Tuning a nanobody against the ParE toxin of Cyclonatronum

The target was ParE from Cyclonatronum, the toxin of a parDE type II toxin-antitoxin system. The site was a largely helical surface of mixed hydrophobic and charged side chains, bordered by a strand near the N terminus.

Target sequence: MRVTFQPAAQKEMFESVAYYEQKDHGLGSKFLYEIDSTLSLISAYPESGTLLNAYARRVLLKGFPFGVVYRIYNNQIVILAIMHLRRKPNYWVKRS

Starting nanobody, 120 residues: EVQLVESGGGLVQAGGSLRLSCAASGFISRIIRMTWYRQAPGKEREWVAAITFNGRINYADSVKGRFTISRDNSKNTVYLQMNSLKPEDTAVYYCNVRAITRGNELGNYWGQGTQVTVSS

All structures and binding outcomes here were computed, and none was measured. Numbering runs sequentially along each chain rather than following an antibody scheme.

At the start, the nanobody's CDR1 and CDR2 loops covered target Phe14, Val17 and Leu32, while CDR3 made backbone hydrogen bonds to target Val3 and Phe5. Salt bridges reached target Arg2, Glu21 and Asp36. Each round made substitutions in the working design, the best nanobody so far, and was compared with it.

Round 1 changed isoleucine 31 to leucine in CDR1, and the modelled interaction was about as strong as before. Both side chains only grazed target Phe14, so the swap probably had little to act on. The binder's Asn58 lost its hydrogen bond to target Ser29, and the starting design was kept.

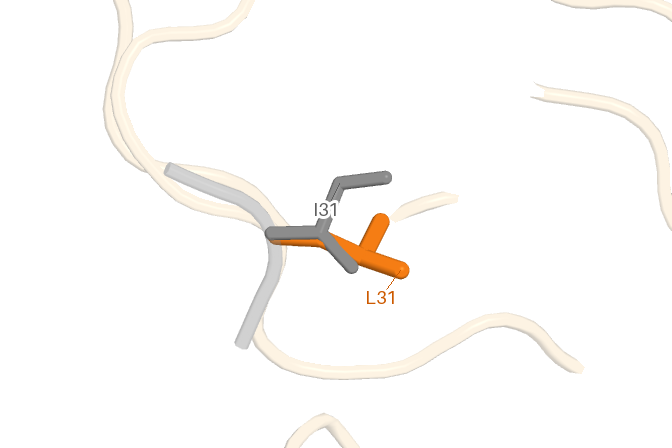
Isoleucine 31 to leucine, with no target residue near enough to draw; close-ups show old side chains in gray, new ones in orange and target residues in blue. The close-ups each come from a single predicted structure, whose polar contacts are dashed; only those that persist from model to model count as bonds in the text.

Round 2 took asparagine 104 to tyrosine in CDR3, which underperformed badly in silico. Asn104 had hydrogen bonded to target Gln10 and, backbone to backbone, to target Phe5. The variant could not be placed reliably, perhaps because a large ring did not fit beside that strand.

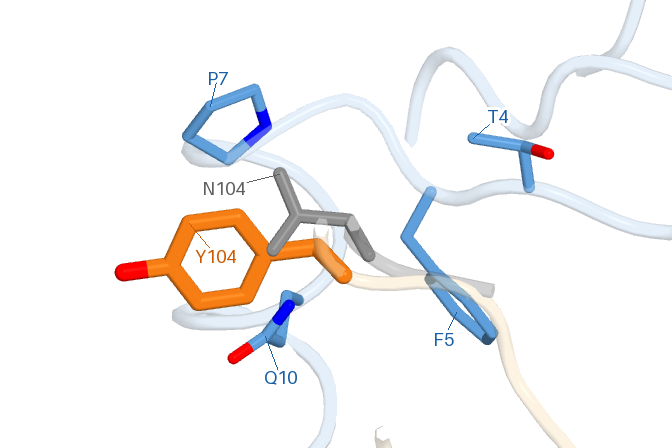
Asparagine 104 to tyrosine, overlaid on the earlier pose near target Thr4, Phe5, Pro7 and Gln10.

In round 3, asparagine 58 to serine in CDR2 left the modelled interaction essentially unchanged. The shorter side chain lost the hydrogen bond to target Ser29, which thus seemed dispensable, while binder Glu105 picked up target Thr4. The substitution was not kept.

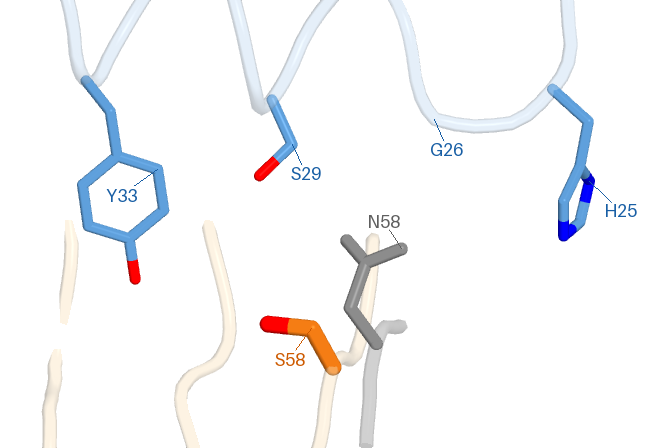
Asparagine 58 to serine, with target His25, Gly26, Ser29 and Tyr33.

Round 4 combined arginine 30 to tyrosine in CDR1 with phenylalanine 53 to tryptophan and arginine 56 to methionine in CDR2. The variant performed on a par in silico and was set aside. Both new rings retained their predecessors' packing on target Phe14. Met56 traded a salt bridge to target Glu21 and a hydrogen bond to target His25 for broader packing, which may have compensated.

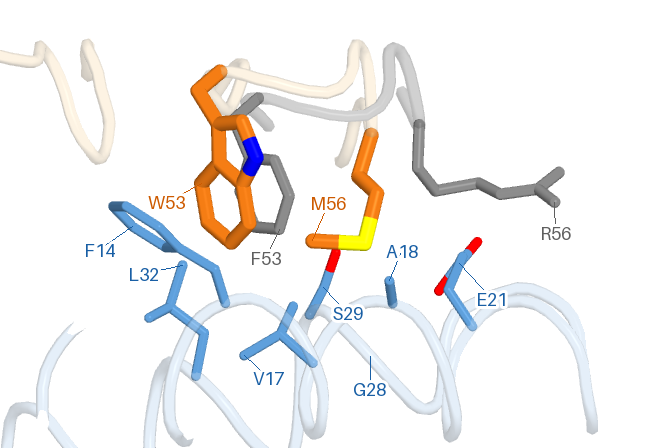
Arginine 56 to methionine and phenylalanine 53 to tryptophan, with target Phe14, Val17, Glu21 and Ser29.

With threonine 35 to glycine (CDR1), isoleucine 57 to proline (CDR2) and leucine 106 to phenylalanine (CDR3) in round 5, the modelled interaction got weaker. Phe106 kept the backbone bond to target Val3 and newly reached target Met13 and Leu32, but binder Arg33 lost its salt bridge to target Asp36. Positions 35 and 57 hardly met the target, so the glycine and proline may have disturbed the nanobody's own shape.

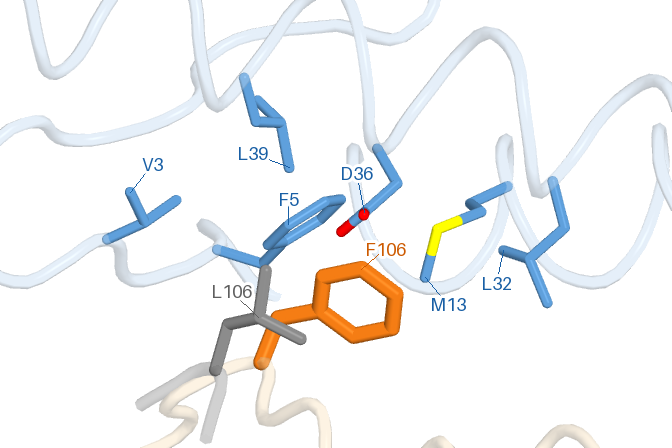
Leucine 106 to phenylalanine, with target Val3, Phe5, Met13, Leu32 and Leu39.

Round 6 paired isoleucine 32 to asparagine in CDR1 with phenylalanine 53 to methionine, and the modelled interaction became much weaker. Ile32 had rested on target Met13, Phe14 and Leu32, and Phe53 on target Phe14 and Val17. No dependable pose emerged, plausibly because this greasy patch now faced a polar amide and had lost a ring.

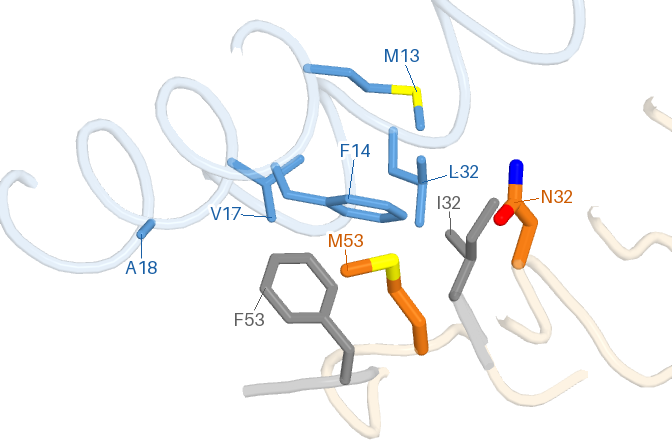
Isoleucine 32 to asparagine and phenylalanine 53 to methionine, with target Met13, Phe14, Val17 and Leu32.

Isoleucine 32 to glycine plus arginine 33 to asparagine, both in CDR1, underperformed heavily in silico in round 7. The pair removed the side chains that had covered target Leu32 and bridged to target Asp36. The binding mode became uncertain, and the two effects could not be separated.

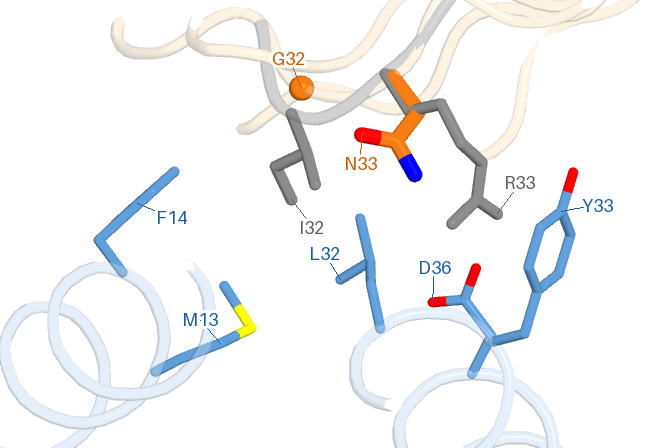
Arginine 33 to asparagine and isoleucine 32 to glycine, overlaid on the earlier pose near target Phe14, Leu32 and Asp36.

Round 8 put asparagine 58 to serine together with asparagine 104 to tyrosine, giving a far weaker modelled interaction. The bonds these asparagines had made could not be followed, as no pose was trustworthy. The single substitutions pointed to the tyrosine as the cause.

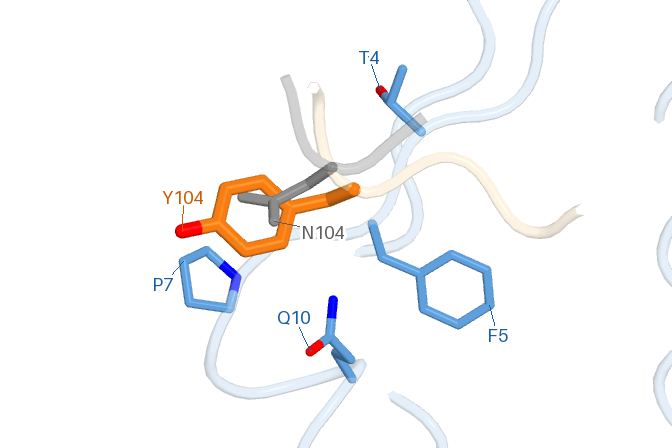
Asparagine 104 to tyrosine, with target Thr4, Phe5, Pro7 and Gln10.

In round 9, arginine 30 to asparagine and asparagine 58 to aspartate underperformed by a wide margin in silico. Asn30 stayed on target Phe14 and added a hydrogen bond to target Gln10, while Asp58 lost the bond to target Ser29. These modest changes did not explain so large a drop.

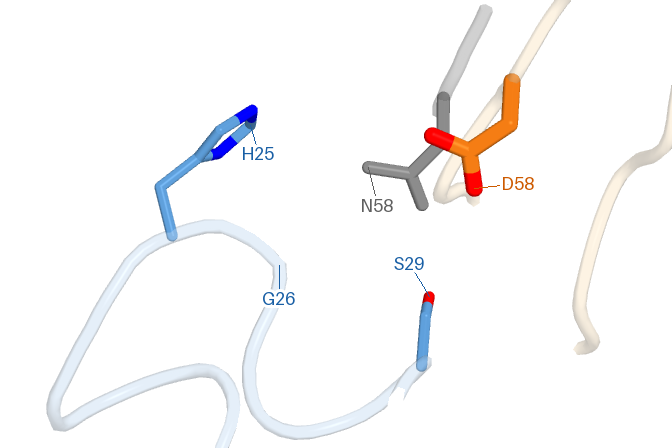
Asparagine 58 to aspartate, with target His25, Gly26 and Ser29.

Round 10 joined threonine 52 to aspartate in CDR2 with asparagine 58 to serine, and the modelled interaction got stronger. Thr52 had only brushed target Ser29, whereas Asp52 hydrogen bonded to it, replacing the bond from Asn58, and packed against target Leu32. Since Ser58 alone had been neutral, the aspartate probably drove the gain. This became the working design.

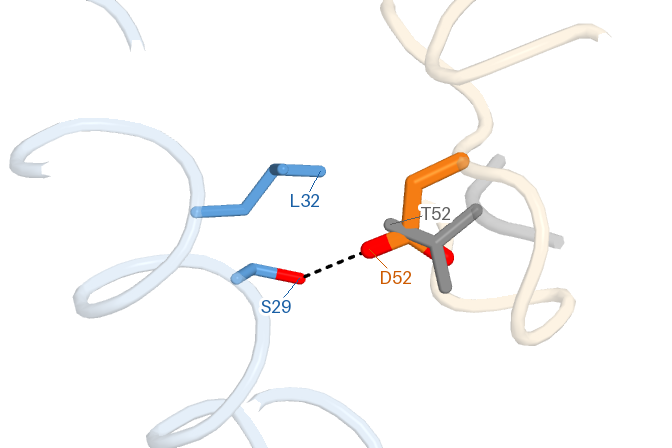
Threonine 52 to aspartate, with target Ser29 and Leu32.

Aspartate 52 to asparagine, with glycine 103 to isoleucine in CDR3, made the modelled interaction weaker in round 11. Asn52 preserved the aspartate's contacts, and Ile103, like the glycine, just skimmed target Thr4. Binder Arg56 lost its packing on target Gly26, but the contacts otherwise left the decline unexplained.

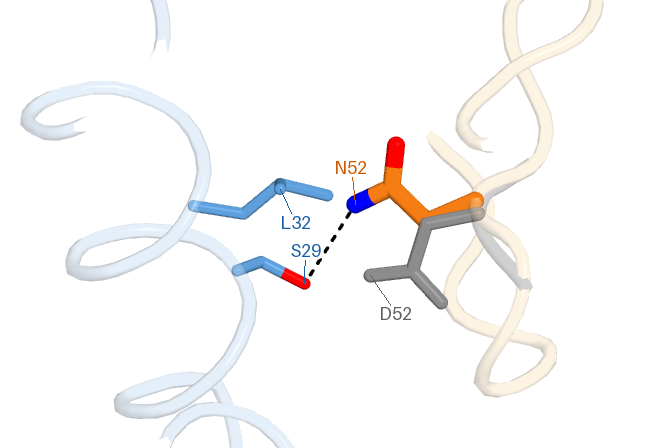
Aspartate 52 to asparagine, with target Ser29 and Leu32.

Round 12 changed only asparagine 104 to glycine, which outperformed the working design in silico and was carried forward. The hydrogen bond to target Gln10 disappeared, but the backbone bond to target Phe5 remained. Binder Asn54 gained a bond to target Ser29, and some packing by binder residues 32, 52 and 53 was lost. Together with the tyrosine result, this suggested that a close backbone fit mattered more than any side chain here.

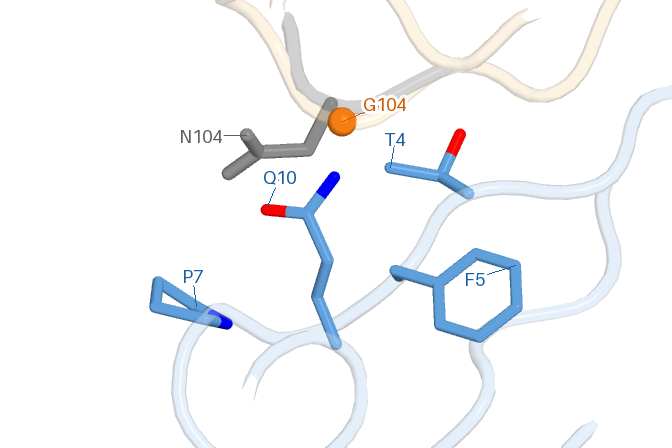
Asparagine 104 to glycine, with target Thr4, Phe5, Pro7 and Gln10.

Round 13 brought aspartate 52 to asparagine, asparagine 54 to serine in CDR2 and glycine 104 to leucine. The modelled interaction weakened sharply, and no convincing pose was found. Asp52 and Asn54 had both bonded to target Ser29, and Gly104 to target Phe5. Renewed crowding at position 104 was a plausible cause, though it was not isolated.

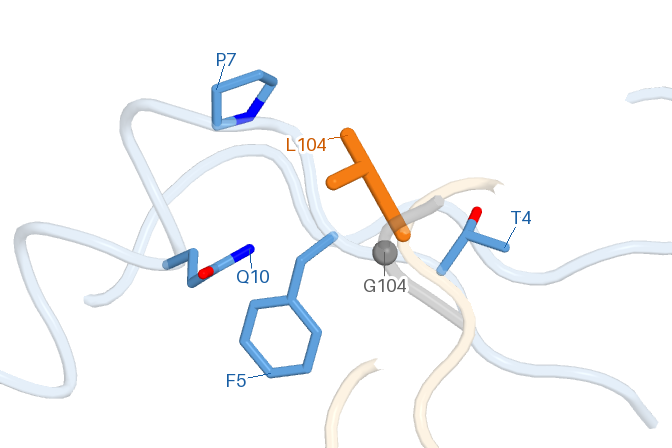
Glycine 104 to leucine, with target Thr4, Phe5, Pro7 and Gln10.

In round 14, isoleucine 32 to threonine, phenylalanine 53 to valine and arginine 56 to lysine underperformed in silico. Thr32 hydrogen bonded to target Asp36, but binder Arg33 lost its salt bridge there. Val53 sat on target Ser29 and Tyr33 instead of Phe14, and Lys56 made no lasting contact. Leaving the exposed ring of target Phe14 probably cost more than the new bond returned.

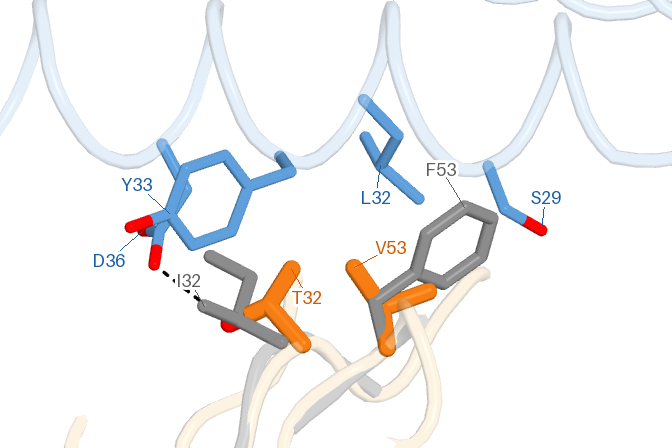
Phenylalanine 53 to valine and isoleucine 32 to threonine, with the old binder overlaid on the new pose near target Ser29, Leu32, Tyr33 and Asp36.

Round 15 made arginine 33 to isoleucine, aspartate 52 to leucine and glycine 103 to aspartate, and the modelled interaction got much stronger. The nanobody shifted on the target. Ile33 gave up the salt bridge to target Asp36 and made only light contact, Leu52 exchanged the bond to target Ser29 for packing on target Ala18 and Glu21, and Asp103 formed a salt bridge with target Arg2. Binder Ile32 also settled onto target Phe14 and Val17. Better hydrophobic cover and the added charge pair probably both helped, though no single substitution could be credited. All three entered the working design.

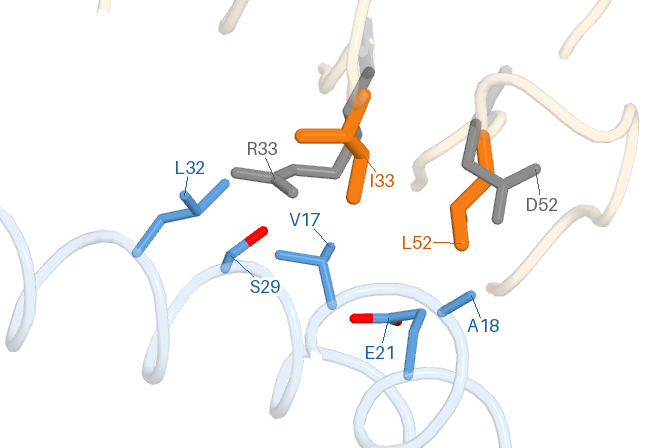
Aspartate 52 to leucine and arginine 33 to isoleucine, with the old binder overlaid on the new pose near target Val17, Ala18, Glu21, Ser29 and Leu32.

Isoleucine 31 to leucine, isoleucine 32 to tryptophan and leucine 52 to valine left the modelled interaction about level in round 16, and were not adopted. Trp32 lost most of the isoleucine's packing, but Leu31 now lay against target Gln10, Lys11 and Phe14, and Val52 held target Ala18 and Glu21. Neighbors seemed to share the job of covering this surface.

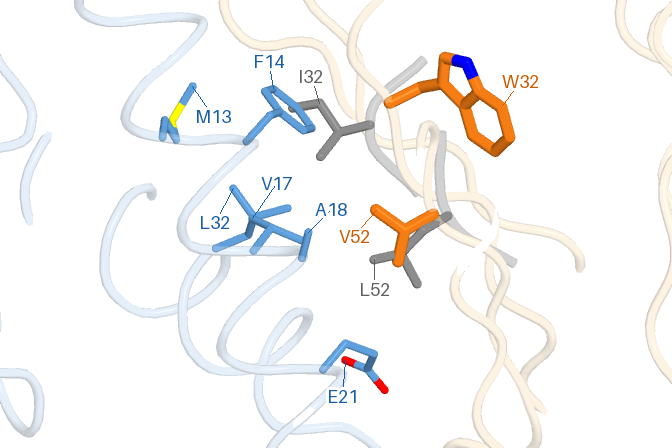
Leucine 52 to valine and isoleucine 32 to tryptophan, with target Phe14, Val17, Ala18, Glu21 and Leu32.

Round 17 tried leucine 52 to asparagine, phenylalanine 53 to leucine and serine 58 to asparagine, which underperformed severely in silico. The original residues had covered target Phe14, Ala18 and Glu21, with Ser58 hydrogen bonding to that glutamate in the shifted pose. Changing all three may have unseated CDR2, as the variant had no reliable placement.

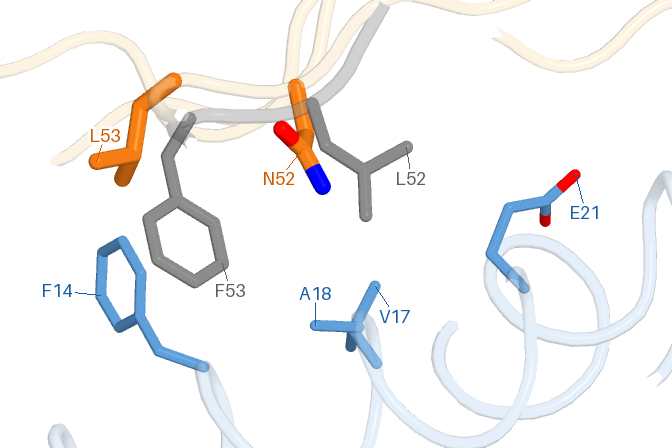
Leucine 52 to asparagine and phenylalanine 53 to leucine, overlaid on the earlier pose near target Phe14, Val17, Ala18 and Glu21.

After isoleucine 31 to valine, isoleucine 33 to phenylalanine and, in CDR3, arginine 98 to lysine in round 18, the modelled interaction was far weaker. Val31 remained peripheral, and Phe33 packed widely, from target Val17 to Leu32. However, Lys98 lacked the arginine's salt bridge to target Asp36, and binder Trp47 and Ser58 lost their hydrogen bonds to target Ser29 and Glu21. The ring may have wedged those neighbors away.

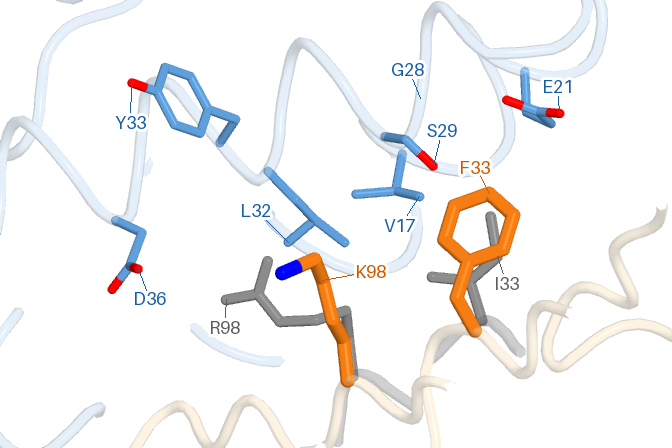
Isoleucine 33 to phenylalanine and arginine 98 to lysine, with target Val17, Glu21, Ser29, Leu32 and Asp36.

Round 19 combined isoleucine 33 to serine, phenylalanine 53 to leucine and serine 58 to asparagine, and greatly underperformed in silico. Ser33 only brushed target Leu32, Leu53 kept target Phe14 but lost Ala18, and Asn58 still bonded to target Glu21. Binder Arg30 lost its bond to target Gln10. Thinner hydrophobic cover may have contributed, though the contacts only partly accounted for the drop.

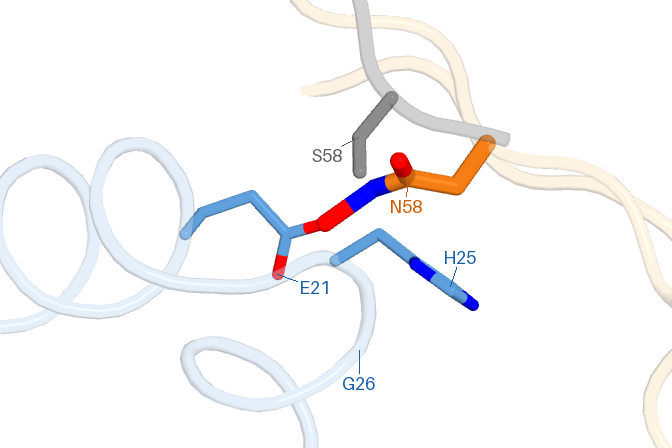
Serine 58 to asparagine, with target Glu21, His25 and Gly26.

The best design overall came from round 15. It carried Ile33, Leu52, Ser58, Asp103 and Gly104, had a confidently predicted interface, and far outperformed the starting nanobody in silico.

Final sequence: EVQLVESGGGLVQAGGSLRLSCAASGFISRIIIMTWYRQAPGKEREWVAAILFNGRISYADSVKGRFTISRDNSKNTVYLQMNSLKPEDTAVYYCNVRAITRDGELGNYWGQGTQVTVSS

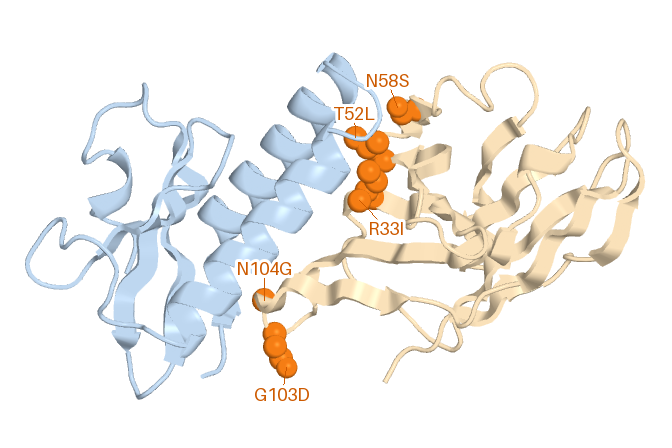
The whole final complex, with the target in pale blue, the binder in pale orange and side chains that differ from the start as orange spheres.

The predictions favored hydrophobic cover over target Met13, Phe14, Val17, Ala18 and Leu32, supplied by binder Ile32, Leu52, Phe53, Ile100 and Leu106. An aromatic ring at binder position 53 and an aliphatic side chain at 52 suited the final pose. Along the target's strand, they favored binder Gly104 bonding to the Phe5 backbone, flanked by acidic Asp103 and Glu105 pairing with target Arg2. Around the edge, binder Arg98 bridged to target Asp36, and binder Arg30, framework Trp47 and Ser58 hydrogen bonded to target Gln10, Ser29 and Glu21, respectively.

The clearest thing to avoid was bulk at binder position 104. The predictions also disfavored variants with a polar residue or glycine at 32, a nonaromatic residue at 53, serine or phenylalanine replacing Ile33, or lysine at 98, although each of these was seen only alongside other substitutions.